The target is the protein component of bacterial ribonuclease P, the enzyme that trims the 5′ ends of precursor tRNAs. The site spans strands, a helix and nearby loops, mixing hydrophobic side chains with lysines and arginines.

Target sequence: MPLPATNRLPLRKERDRLTREGKPFHTHHLTLVMAPTTSSIPRFSILLSKKTAKLAVDRNRIKRVTSAILAELLPSLPPADYLIIPKRSVLDTPHSDLLSDLASLLPKLK

The starting design is a helical minibinder of 88 residues: SYQETADNLFSRAAIAVDKAEEAESKREMREAIRLLEIAIRDMKSLIRILEEDDDEDDKELREMTIFILNIFINYLKKLKRMLQAKTQ

The structures and effects on binding described here are a prediction model's presumably sensible guesses, and none has been measured. Each mutant makes one or more swaps in the working design, the best binder so far. At first this is the starting design, which cannot be placed confidently on the target.

Problem: What does Y2D, near the start of the binder's first helix, do?

Solution: It is predicted to impair binding and is dropped. Neither version has a reliable placement, so contacts cannot explain the cost of trading an aromatic ring for an acid.

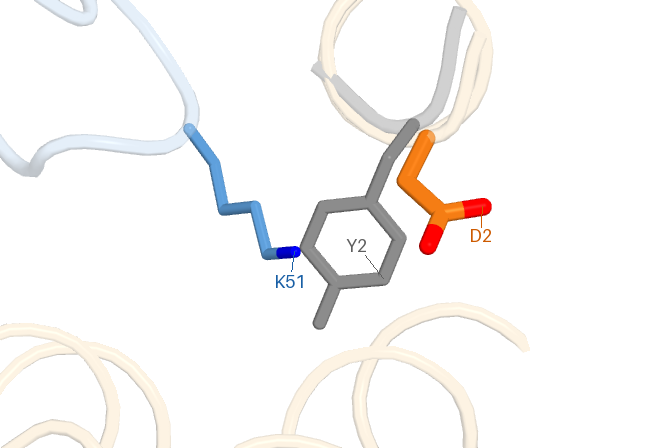
Y2D near target K51, with the old binder laid onto the new pose, the old side chain gray, the new one orange and the target residue blue. Only one of the repeated predictions is pictured each time, with dashes for its possible hydrogen bonds; a bond that most other predictions lack is treated as absent in the text.

Problem: How do F67Y, I71A and N74E fare together in helix 3?

Solution: The mutant comes out behind in the prediction, and the starting design stays. The swaps add a hydroxyl, shrink a hydrophobic side chain and introduce a charge, but the pose remains uncertain and none can be blamed individually.

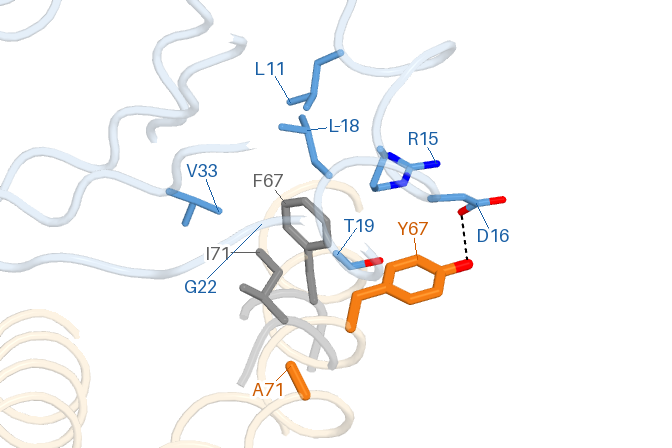
F67Y and I71A with target L11, R15, D16, L18, T19, G22 and V33.

Problem: What follows from D55L, in a binder loop?

Solution: Predicted binding is about the same, so the aspartate stays. The leucine finds no lasting partner on the target.

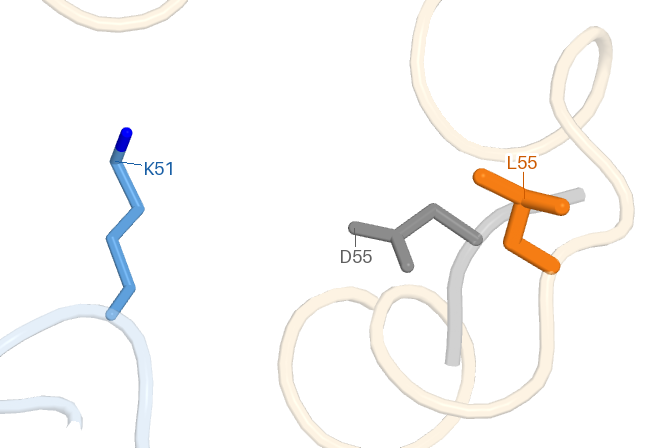
D55L with target K51.

Problem: What happens with E21L in helix 1?

Solution: Predicted binding is stronger, and this becomes the working design. Where the placement was uncertain, L21 now rests against target K23 and F25. Leucine plausibly suits the aromatic ring and the lysine's hydrocarbon stem.

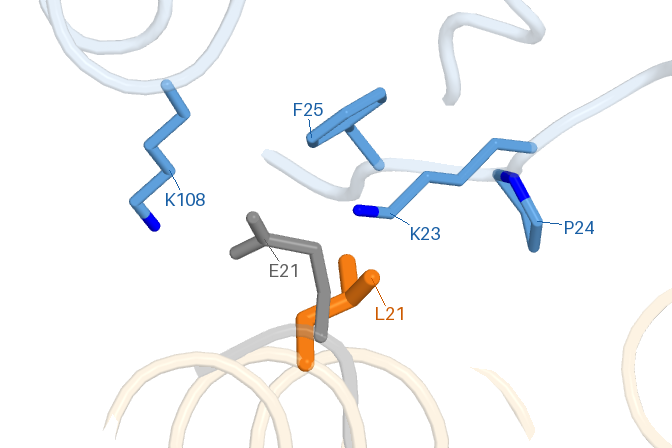
E21L with target K23, P24, F25 and K108.

Problem: How does L21V, at the same position, compare?

Solution: It is predicted to improve binding and is kept. Valine meets target K23 and F25 just as leucine does, so the contacts leave the gain unexplained, though a shorter side chain may fit more easily.

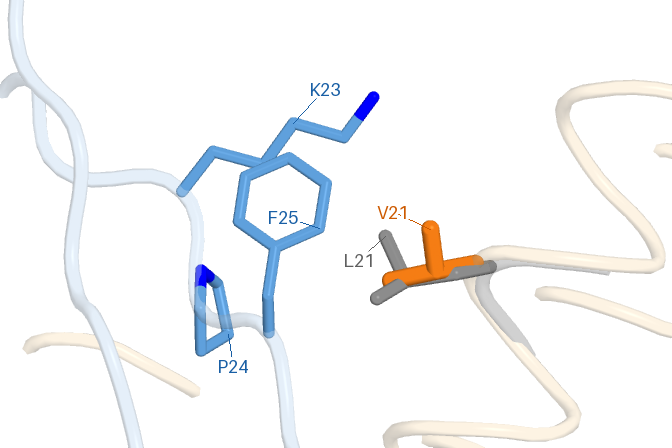
L21V with target K23, P24 and F25.

Problem: What is the effect of D18N, a turn earlier in helix 1?

Solution: The mutant is a better predicted binder and is carried forward. Binder D18 forms a salt bridge with target K108, whereas N18 lies against target H26 and hydrogen-bonds to its backbone. Binder I71 also trades contact with target G22 for P24. An amide can donate hydrogen bonds as well as accept them, which may secure the helix to this strand better than the charge pair does.

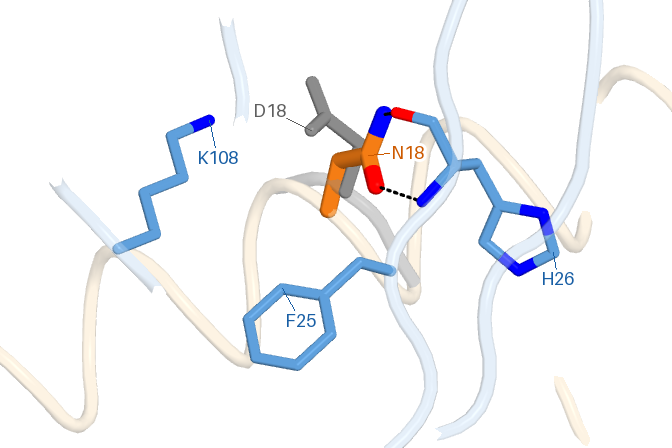
D18N with target F25, H26 and K108.

Problem: What comes of combining D57M, E60T and L61Y in helix 3?

Solution: Predicted binding is much weaker, and the swaps are discarded. Binder D57 lies against target K50 and K51, while E60 contacts target S49 and hydrogen-bonds to the K50 backbone. M57 and T60 only graze this loop. Y61 still meets target K51, but binder D55 and D58 lose their salt bridges to it. Removing acids beside a lysine-rich loop is a likely cause, although the bulkier tyrosine could contribute.

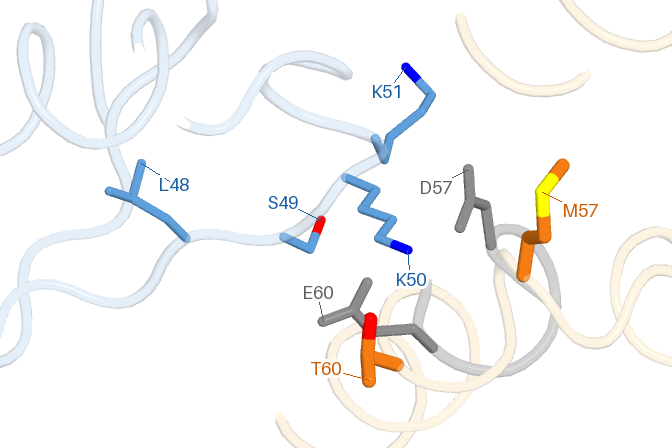
D57M and E60T with target L48, S49, K50 and K51.

Problem: How does V21N, which makes this helix 1 position polar, fare?

Solution: It is predicted to strengthen binding and joins the working design. N21 gives up valine's contact with target K23, keeps F25 and adds a hydrogen bond to the P24 backbone. A compact side chain that both packs and bonds to the strand seems to suit this spot better than a purely hydrophobic one.

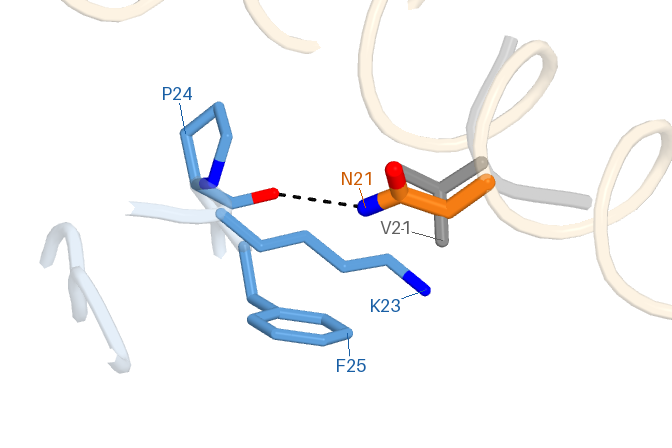
V21N with target K23, P24 and F25.

Problem: What does I68L do in helix 3?

Solution: Predicted binding hardly changes, and isoleucine stays. Binder I68 sits against target I85, while L68 only brushes target T31 and V33, suggesting that the I85 contact contributes little.

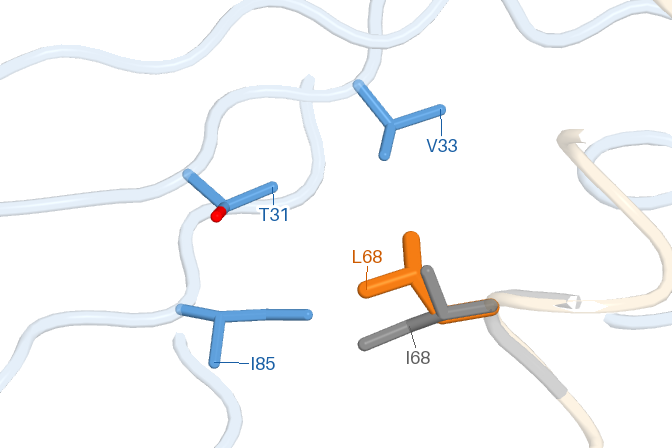
I68L with target T31, V33 and I85.

Problem: What happens when L61A shortens a helix 3 side chain?

Solution: The mutant comes out about level in the prediction and is not adopted. Alanine still contacts target K51, so leucine's extra bulk appears dispensable.

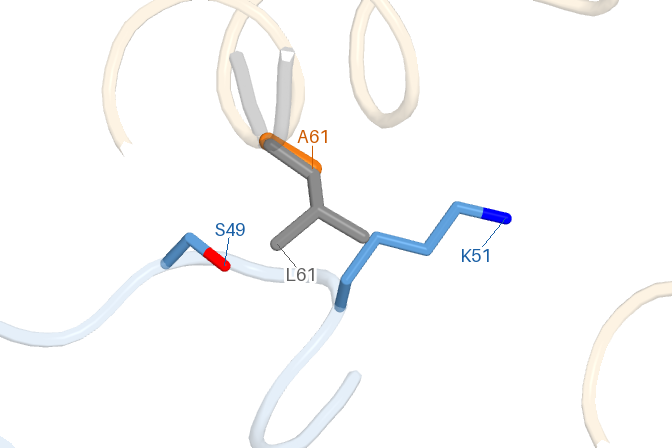
L61A with target S49 and K51.

Problem: What is the result of F67D in helix 3?

Solution: It is predicted to weaken binding greatly, so phenylalanine stays. Binder F67 nestles against target R15, L47 and L83. D67 keeps R15 and forms a salt bridge with it, but loses both leucines. Elsewhere, binder F10 parts from target H26, and binder D55 and D57 lose interactions with target K51. The new charge pair apparently cannot replace a ring covering a hydrophobic patch.

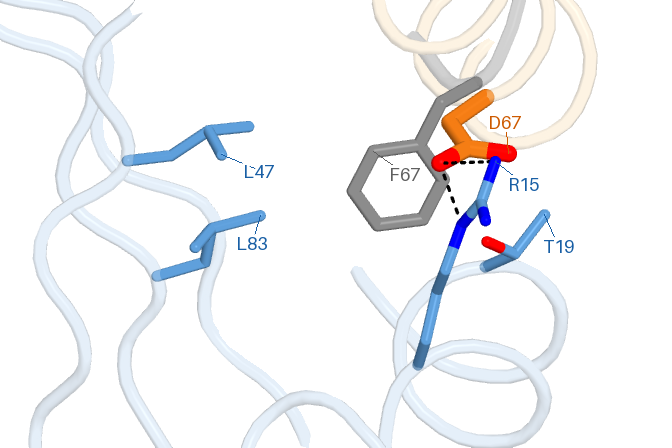
F67D with target R15, T19, L47 and L83.

Problem: How does L46A, in helix 2, compare?

Solution: Predicted binding is essentially unchanged, and the working design stands. Neither residue consistently touches the target. Binder F10 loses its contact with target H26 here too, at little apparent cost.

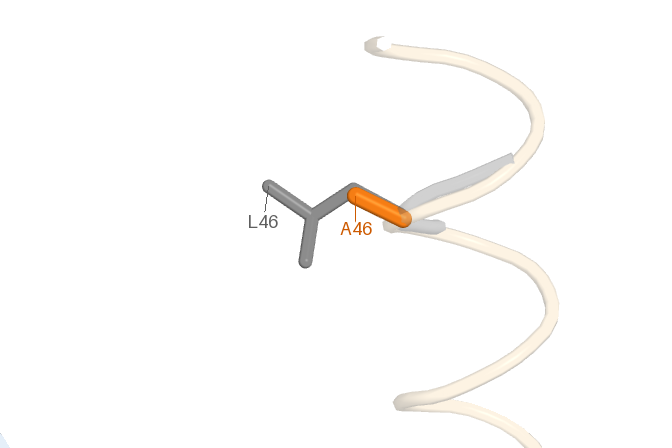
L46A, with no target residue close enough to be drawn.

Problem: What do N21G in helix 1 and E60Q and Y75D in helix 3 do together?

Solution: They give a far poorer predicted binder, which is set aside. G21 and D75 make no stable target contact, so the packing of N21 on target F25, its bond to the P24 backbone and the packing of Y75 on target K23 and P24 all vanish. The binder takes a different pose, with Q60 against target L11 and L47 instead of S49 and K50. Losing several anchors probably permits the shift, but their shares cannot be separated.

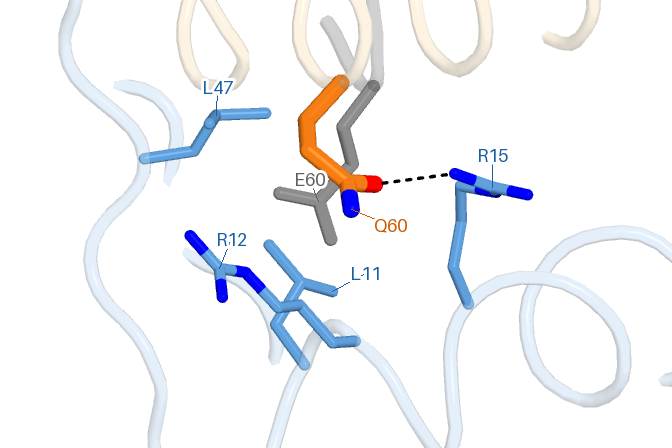
E60Q with target L11, R12, R15 and L47, the old binder laid onto the new pose.

Problem: What do D53S in a loop and M64Q and I68L in helix 3 do together?

Solution: The mutant comes out ahead in the prediction, and all three swaps are kept. Binder M64 lies along target L47, L48 and S49, while Q64 retains L47 and hydrogen-bonds to the L48 backbone. Binder D57 gains a salt bridge with target K54. Position 53 has no lasting contact either way, and L68 trades target I85 for glancing contact with H26, T31 and V33. Since I68L alone changes little, the glutamine is a plausible source of the gain, though it is not tested separately.

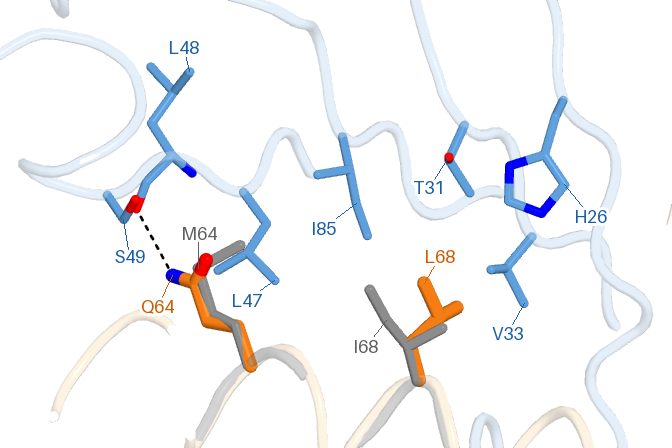
M64Q and I68L with target H26, T31, V33, L47, L48, S49 and I85.

Problem: What follows from V17Y in helix 1?

Solution: It is predicted to impair binding severely, so valine remains. Binder V17 fits against target P24 and H26, but with tyrosine the binder can no longer be placed reliably. The ring may be too large for that space.

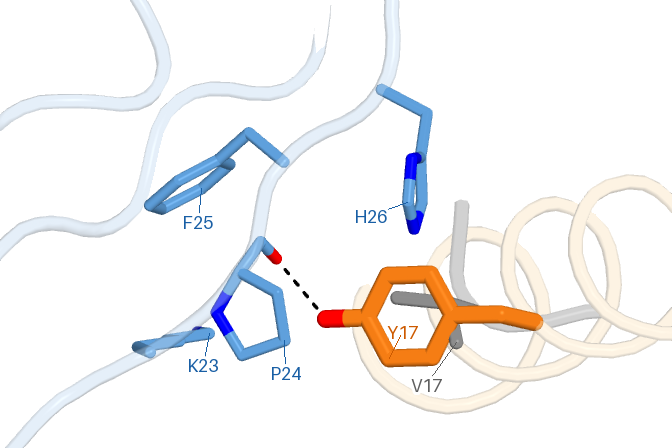
V17Y with target K23, P24, F25 and H26.

Problem: What is the effect of K78S in helix 3?

Solution: Predicted binding stays about level, and lysine is retained. Binder K78 hydrogen-bonds to the backbone of target E21, whereas serine makes no persistent contact. That bond seems to add little, perhaps because lysine is so flexible.

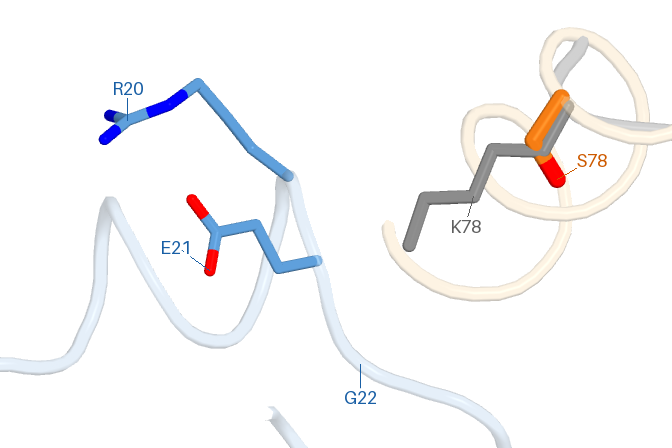
K78S with target R20, E21 and G22.

Problem: How does E56P fare at the start of helix 3?

Solution: It makes little difference to predicted binding and is not kept. Neither residue steadily engages the target, and proline is often tolerated in a helix's first turn.

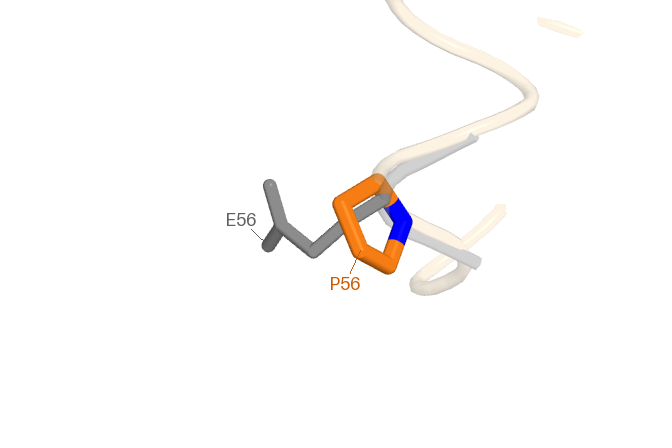
E56P, with no target residue close enough to be drawn.

The best design overall carries D18N, E21N, D53S, M64Q and I68L. It is a far better predicted binder than the start, and its interface is modelled with confidence.

Final sequence: SYQETADNLFSRAAIAVNKANEAESKREMREAIRLLEIAIRDMKSLIRILEESDDEDDKELREQTIFLLNIFINYLKKLKRMLQAKTQ

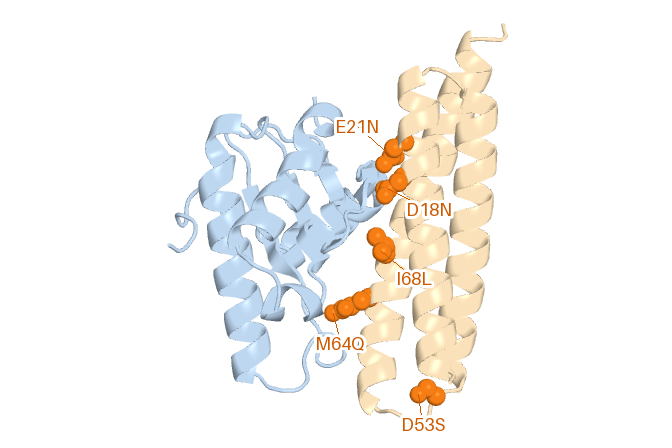
The whole final complex, with the target pale blue, the binder pale orange and side chains that differ from the start as orange spheres.

The predictions favor a binder that meets this target with helices 1 and 3, combining close packing with hydrogen bonds to the target's backbone. In helix 1, they favor compact amides, N18 and N21, along the target strand from P24 to H26, beside a small hydrophobic residue such as V17.

In helix 3, they favor a large hydrophobic side chain, F67, against target R15, L47 and L83, and probably an amide, Q64, at the target's L48 backbone. Binder I71, F72 and Y75 supply hydrophobic and aromatic packing around target P24, while the binder's acidic D55, D57, D58 and E60 face the target loop bearing K50, K51 and K54. Support for these two groups comes from modelled contacts and combined swaps, and D55 is replaceable in the starting design.

Binder positions 46, 56, 61, 68 and 78 tolerate the single swaps tried. The predictions argue against a bulky ring at 17, an acid in place of the ring at 67, and combinations that strip acids from beside the lysine-rich loop or remove several anchoring side chains at once.